# Designing a Mini-Binder for Acylphosphatase, One Substitution at a Time

The surface covered here is a patch where a helix meets several loops. It offers a positively charged arginine, a broad tryptophan, and a proline-rich loop ending in a serine. A binder therefore has to satisfy both charge and grease within a small area.

The patch belongs to an acylphosphatase from Alphaproteobacteria, one of a family of small enzymes that hydrolyze acyl phosphates. The binder is a 91-residue protein built from three helices. Every structure and binding effect described below was computed, not measured; however plausible, each remains a prediction.

Target sequence: MSEETTKSVRIIVKGRVQGVWFRAWTQQEAQKRGLSGWVRNRMDGSVEALFYGPKNVVNDMMEACWNGPPSARVDSLTPDKTEEIPGHGDFRTYPTV

Starting binder sequence: SPPSSRALQPIIRRLLADLRELLEAIRRRRRNREGEEEEEEDEMDEEDLQEMIAILQRYLESGEVDEDVEREIEIIKEFVEFIKKEIERLQ

In silico complex, binder last:
């Protein structure tokens, strides 16, 4: 029964984004913002994340992901609308899929 | 080598030591919980810590120093300090 300004967004990030601690960086930045969700590597070399929280905070987090940690190079970030809401209140790193 | 490279090497070596200790602490906690059901909270992935170690080792070996290297070291330092406090709090 959510009616307000919360937003759930899944993103796929491509580029030099694995092997550069992108997941831990994402978890740290999401936790700083109070977002819930998860991040994981995919076997095709991309990073996938789900962000859930206030709309403006989710948008700010997505903009931060365009930069990532300094060793990363983000070539594309593709958001996708989702009805998925994380089943926990924190932000976690999931196993590679 | 440049003076800023010399100033960063002790910091990088300390971070590497801290990261290796964090890896061992995480491995010990998992060994002590062997046979328990999986916790709800997902733990810090050892792979992420290994990636930080690899990056810091590369900086130490190359000797390259610029603002991006300094910024990444500072961010990793903040991460290490935060995780150390969380591990101590849980004990």
């Amino acid at each position: 029964m959510s009616e307000e300004t919360t937003k759930s967004v899944r993103i796929i990030v491509k580029g030099r984004v694995q092997g550069v601690w992108f997941r831990a960086w994402t978890q740290q930045e999401a936790q700083k913002r109070g977002l819930s969700g998860w991040v994981r590597n995919r076997m095709d070399g991309s990073v996938e994340a789900l962000f859930y929280g206030p709309k403006n905070v989710v948008n700010d987090m997505m903009e931060a992901c365009w930069n990532g940690p300094p060793s990363a190079r983000v070539d594309s970030l593709t958001p996708d609308k989702t009805e998925e809401i994380p089943g926990h209140g924190d932000f976690r790193t999931y196993p590679t899929v | 080598s440049p003076p800023s490279s010399r100033a960063l090497q002790p910091i990088i070596r300390r971070l590497l030591a801290d990261l290796r200790e964090l890896l061992e602490a995480i491995r010990r906690r998992r060994r002590n919980r062997e046979g328990e059901e999986e916790e709800e909270e997902d733990e810090m992935d050892e792979e992420d810590l290994q990636e930080m170690i690899a990056i810091l080792q590369r900086y130490l070996e190359s000797g390259e120093v610029d603002e991006d290297v300094e910024r990444e070291i500072e961010i990793i330092k903040e991460f290490v300090e935060f995780i150390k406090k969380e591990i101590e709090r849980l004990q």

On the target, R23 and A24 lie in the helix, with Q28 and K32 further along it. G19, V20 and W21 form the loop just before, and P70 and S71 sit in another loop. In the starting model, the binder's helix 2 brought four acids, D45, E47, D48 and E51, to R23, while M52 packed on W21 and I55 on V20. Helix 3 covered W21 and P70 with I75, added I76 on W21, and placed R71 and E72 near P70 and S71. F79 rested on A24 and Q28.

## 1. R71F

The first candidate replaced R71, on the binder's helix 3, with phenylalanine. It was expected to be a much weaker binder than the starting design. R71 had packed against the target's P70; with F71, the model no longer settled on a reliable placement, so no new contacts can be read. An aromatic ring can often sit well on proline, so the loss may reflect the missing positive charge.

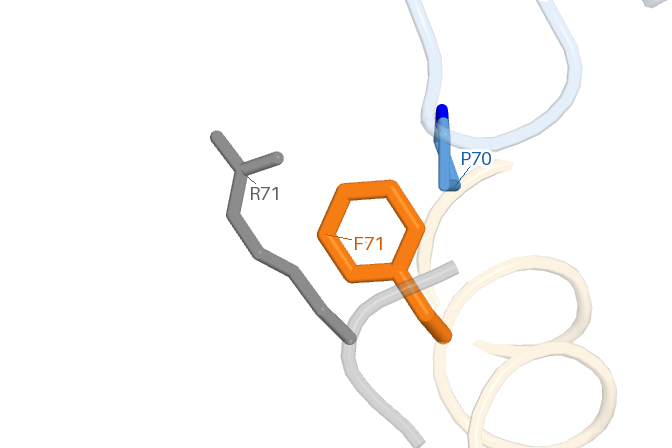
R71F in close-up, with the old side chain in gray, the new one in orange and the target's P70 in blue. These views use one predicted model apiece and draw its polar contacts as dashes; the discussion ignores those that don't recur across predictions.

## 2. R71I

Next, the same arginine became isoleucine. Once more the candidate was expected to bind far more weakly than the best design so far, still the starting one. The contact at stake was again R71 against the target's P70, and again the modelled complex lost its dependable arrangement. Isoleucine is greasy but uncharged and shorter than arginine, which fits the idea that grease alone is not enough here.

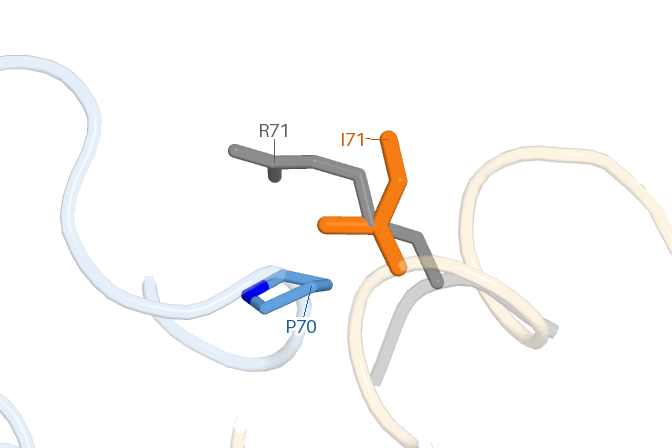
R71I in close-up, beside the target's P70.

## 3. E40D, I76V and F82K

This candidate carried three substitutions: E40D in a binder loop, and I76V and F82K on helix 3. Together they were expected to make a much weaker binder. E40 had no steady contact with the target, I76 packed on W21, and F82 only brushed Q31. None of the new residues could be placed with confidence. Valine is slightly smaller than isoleucine, and lysine swaps an aromatic ring for a charge, but the trio cannot show which change did the harm.

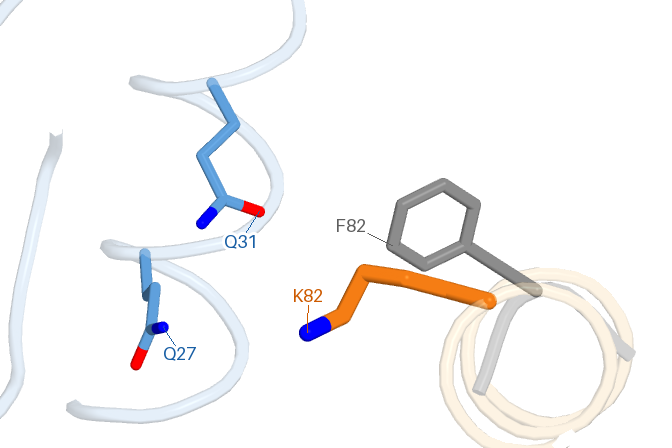
F82K near the target's Q27 and Q31, with the variant laid onto the earlier design's pose.

## 4. I76G

Here I76, the helix 3 residue packed on the target's W21, was cut back to glycine. The best design so far kept its place, since this candidate was expected to be a much weaker binder. Without a side chain, glycine has nothing to lay against the tryptophan, and the model found no trustworthy pose. Lost greasy contact is the likely reason, though glycine also tends to loosen helices.

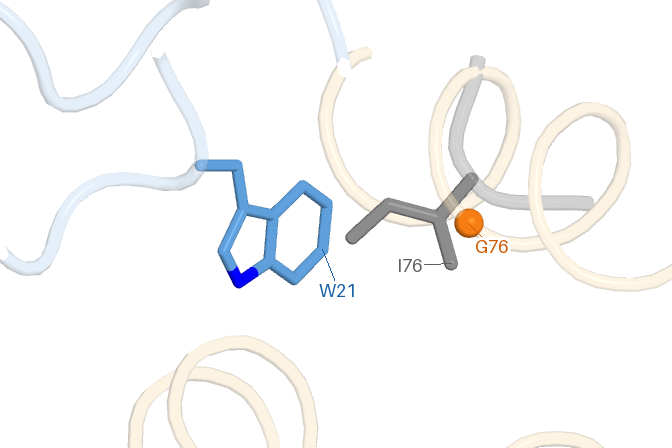
I76G in close-up, facing the target's W21.

## 5. I75Q

One position earlier on helix 3, I75 became glutamine. A much weaker binder was the expected result. I75 had touched both W21 and P70 on the target, bridging two greasy surfaces. Glutamine is of useful length but polar, and the predicted complex lost its definition. The likely problem is polarity where the target offers mostly hydrophobic surface.

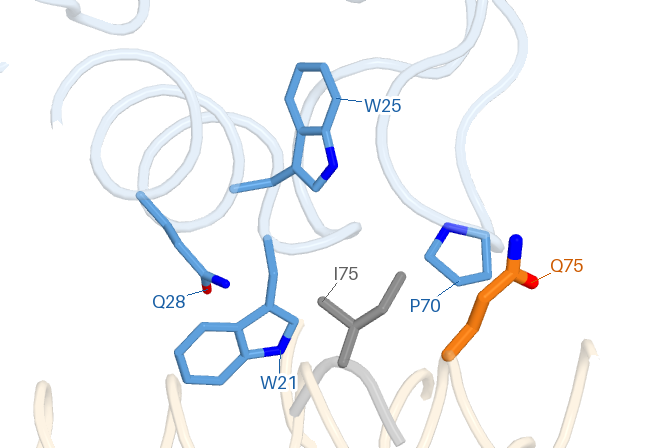
I75Q in close-up, with the target's W21, W25, Q28 and P70.

## 6. D48T

The sixth candidate changed D48, in the middle of helix 2, to threonine. It, too, was expected to be a much weaker binder than the best design so far. D48 had formed a salt bridge with the target's R23 while packing on R23 and A24. Threonine is compact but carries no charge, so it cannot replace that salt bridge, and the model offered no secure pose. Loss of the negative charge is a reasonable explanation.

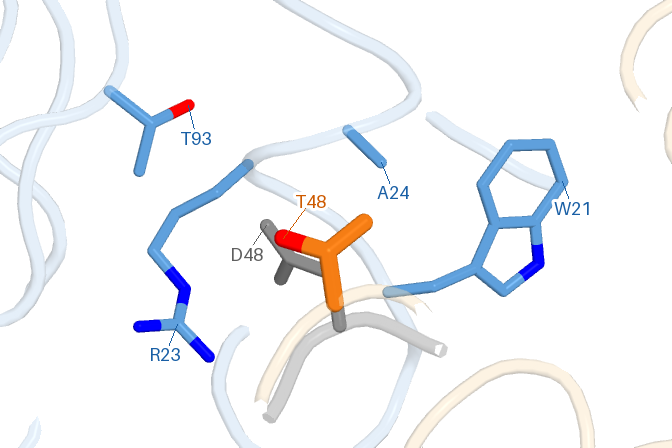
D48T near the target's W21, R23, A24 and T93, with the variant laid onto the earlier design's pose.

## 7. D48E

The same aspartate was then changed to glutamate, which keeps the negative charge on a longer side chain. Even so, the candidate was expected to bind much more weakly. D48's salt bridge with R23 and its packing on R23 and A24 could not be traced in any dependable new arrangement. Taken with D48T, this suggests that the position needs both the charge and the shorter reach of aspartate.

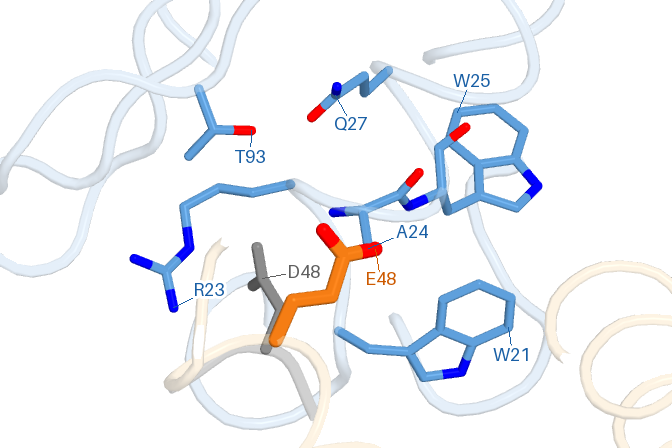
D48E near the target's W21, R23, A24, W25, Q27 and T93, with the variant laid onto the earlier design's pose.

## 8. E43Y

E43, near the start of helix 2, was replaced by tyrosine. This candidate was expected to be a stronger binder, and it became the best design so far. E43 had made no lasting contact with the target. At Y43, the binder's backbone formed a hydrogen bond to Q27. Elsewhere, E51 gained a hydrogen bond to the backbone of V20, and F82 packed on Q31. None of these contacts involves the tyrosine ring, so why the ring helped is unclear.

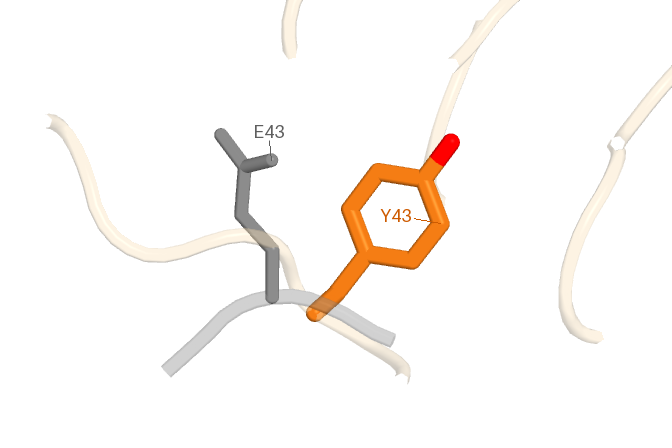
E43Y in close-up; no target residue is close enough to be drawn.

## 9. R71Q

With E43Y in place, R71 was tested again, this time as glutamine. The candidate was expected to be a weaker binder, though the drop was less severe than for phenylalanine or isoleucine. Q71 still packed on the target's P70, while D48 gained packing on W21 and E51 a hydrogen bond to the backbone of G19. The listed contacts therefore do not explain the decline. Glutamine is polar but uncharged, so the loss of arginine's positive charge remains a possible cause.

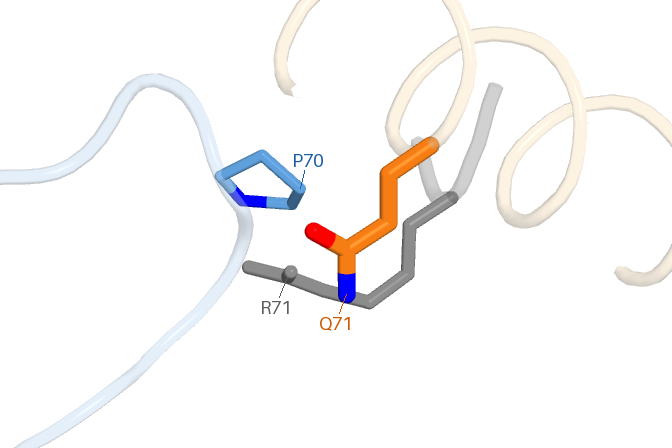
R71Q in close-up, beside the target's P70.

## 10. I75M

I75 now became methionine, again on the background carrying E43Y. The result was expected to be a stronger binder, so I75M was carried forward. Both the old and new side chains packed on the target's W21 and P70. Methionine stays hydrophobic but is longer and more flexible, which may let it fit this uneven surface better. The contrast with glutamine at the same position supports keeping it greasy.

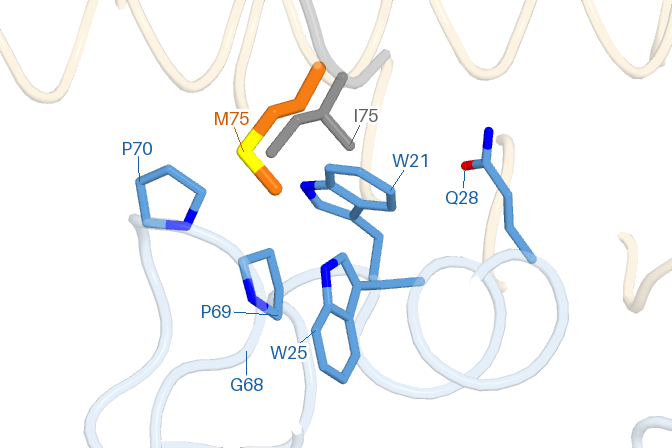
I75M in close-up, with the target's W21, W25, Q28, G68, P69 and P70.

## 11. D42Q

D42, on helix 2, was changed to glutamine. The candidate was expected to bind about as well as the best design so far, which was kept. Neither residue held a steady contact with the target. Removing a negative charge this far from the working contacts apparently mattered little.

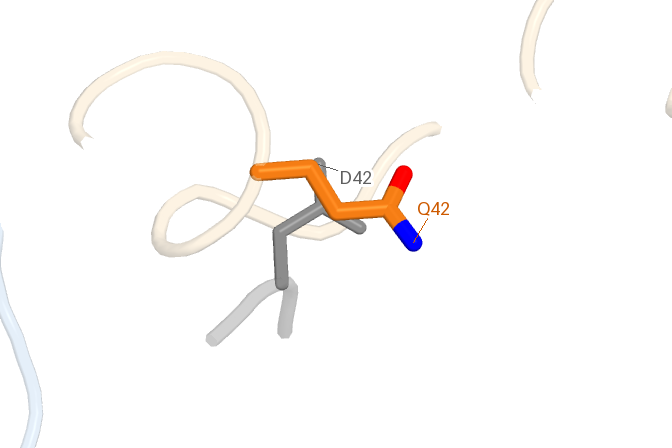
D42Q in close-up; no target residue is close enough to be drawn.

## 12. V65S

V65, in a binder loop, was replaced by serine. Predicted binding was essentially unchanged, and the substitution was not carried forward. Neither valine nor serine made a lasting contact with the target, so trading a greasy side chain for a small polar one had no visible effect on the interface.

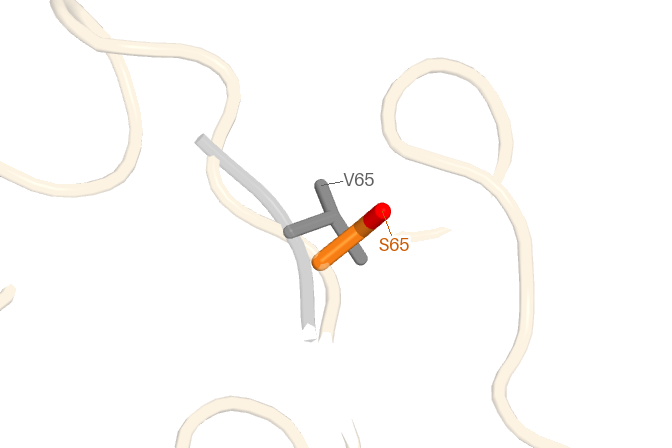
V65S in close-up; no target residue is close enough to be drawn.

## 13. E78D

On helix 3, E78 was shortened to aspartate. This candidate was expected to be roughly level with the best design so far, which stayed in place. E78 had formed a salt bridge with the target's K32; D78 lost it and only grazed Q28. The shorter side chain probably falls short of the lysine. Since the prediction hardly moved, that salt bridge seems to add little.

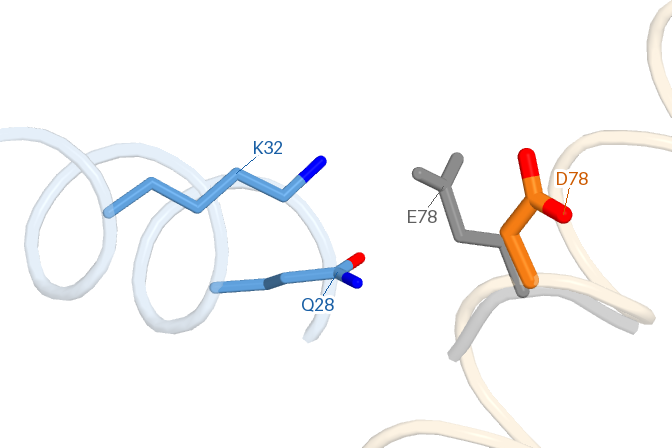
E78D in close-up, with the target's Q28 and K32.

## 14. M44Q, M75E and E78L

Three substitutions came together: M44Q on helix 2, and M75E and E78L on helix 3. The combination was expected to be a much weaker binder. M44 had made only light contact with Q27, M75 had packed on W21 and P70, and E78 had paired with K32. No reliable pose survived. A charge at position 75 sits poorly with the target's greasy surface there, but the grouping leaves the blame undivided.

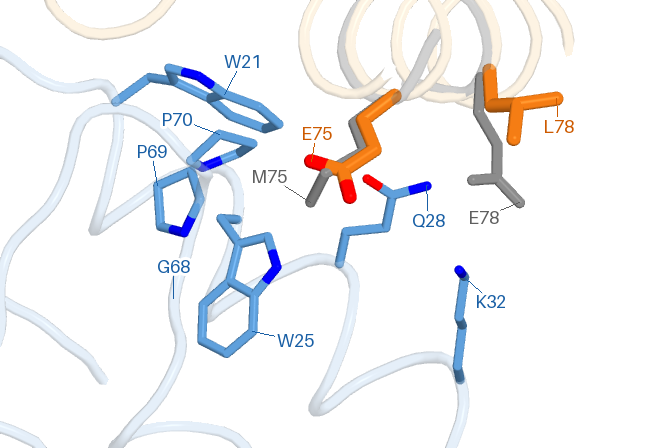
M75E and E78L near the target's W21, W25, Q28, K32, G68, P69 and P70, with the variant laid onto the earlier design's pose.

## 15. E72I, M75H and I76L

This candidate altered three helix 3 positions: E72I, M75H and I76L. It was expected to bind much more weakly than the best design so far. E72 had hydrogen-bonded to W21 and S71 and packed on P70 and S71, while M75 and I76 supplied the greasy contacts with W21. The modelled interface lost its definition. Isoleucine cannot make E72's side-chain hydrogen bonds, a plausible cost, but the three effects cannot be separated.

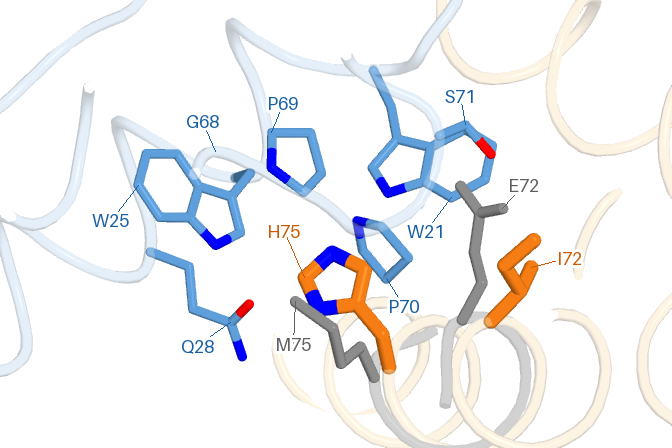
M75H and E72I in close-up, with the target's W21, W25, Q28, G68, P69, P70 and S71.

## 16. E47D, E72L and E78Y

Another trio followed: E47D on helix 2, with E72L and E78Y on helix 3. A much weaker binder was expected. E47 and E78 had formed salt bridges with R23 and K32, and E72 had hydrogen-bonded to W21 and S71. None of the replacements could be placed with confidence. Leucine, like isoleucine, lacks E72's hydrogen-bonding ability, though here as well the other substitutions may share responsibility.

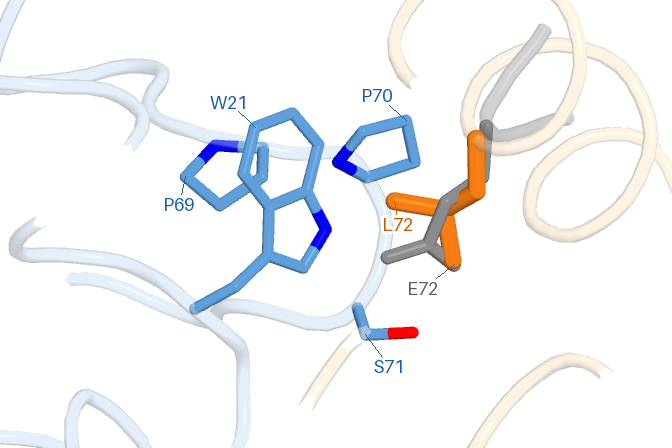
E72L near the target's W21, P69, P70 and S71, with the variant laid onto the earlier design's pose.

## 17. E21A, F79Y and F82T

This candidate combined E21A on helix 1 with F79Y and F82T on helix 3. It was expected to be a stronger binder, and all three substitutions were carried forward. Residue 21 had no steady target contact before or after. Y79 kept F79's packing on A24 and Q28, while T82 kept only a slight touch on Q28. Tyrosine preserves the aromatic ring and adds a polar group, which may suit this mixed surface, but the gain belongs to the trio.

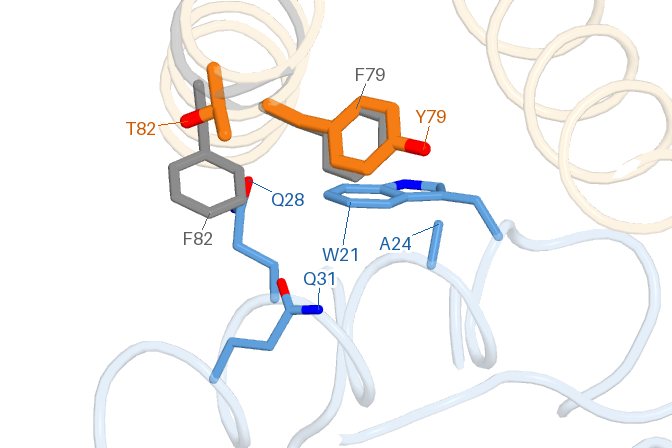
F79Y and F82T in close-up, with the target's W21, A24, Q28 and Q31.

## 18. D42Q

D42Q was tried again, now on the improved background. As before, it was expected to bind about equally well, and D42 was retained. The new glutamine made only faint contact with the target's Q31, D90 and R92, where the aspartate had made none that lasted. Such slight contacts fit the lack of any clear change.

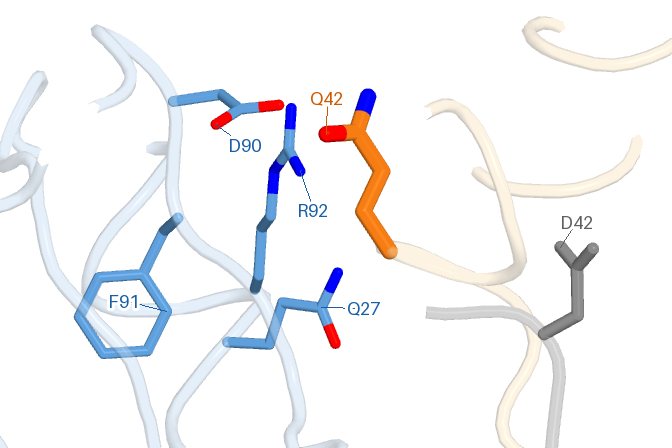
D42Q near the target's D90, F91, R92 and Q27, with the old binder laid onto the new pose.

## The final design

The overall best was the candidate from the seventeenth trial, which carries E21A, E43Y, I75M, F79Y and F82T. It is expected to be a much stronger binder than the starting design, and its interface was modelled with confidence. In this final model, Y43 packs on the target's P95.

Final binder sequence: SPPSSRALQPIIRRLLADLRALLEAIRRRRRNREGEEEEEEDYMDEEDLQEMIAILQRYLESGEVDEDVEREIEMIKEYVETIKKEIERLQ

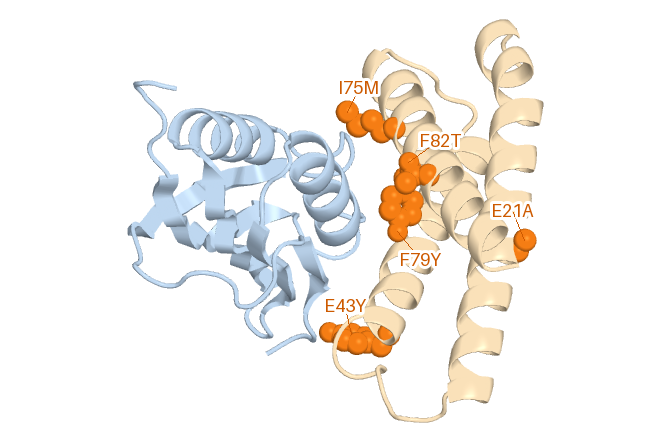
The whole final complex, with the target in pale blue, the binder in pale orange, and the side chains that differ from the start shown as orange spheres.

## What this target wants from a binder

The predictions favor an acidic helix 2 facing R23. D48 is the clearest case: neither uncharged threonine nor longer glutamate was tolerated. E47 and E51 also pair with R23 in the final model, but E47 was changed only within a group and E51 never was, so their individual value is untested.

Helix 3 should present hydrophobic side chains to W21 and P70. At position 75, methionine was favored over isoleucine, and glutamine was strongly disfavored. Position 76 needs more than glycine can offer; isoleucine is the safe choice, since valine and leucine were tried only in groups. An aromatic residue at 79 suits A24 and Q28, though tyrosine's advantage over phenylalanine was not isolated.

Near P70 and S71, keep arginine at 71, where phenylalanine, isoleucine and glutamine all fared worse. Keeping E72 is prudent because it hydrogen-bonds to W21 and S71, but its greasy replacements were never tested alone. Tyrosine at 43 is favored, even if the contacts do not fully say why.

Positions 42 and 65 look tolerant of the changes tried, and shortening E78 cost little. Above all, the predictions advise against putting polar groups on the W21 and P70 surface, or removing D48's compact negative charge from R23.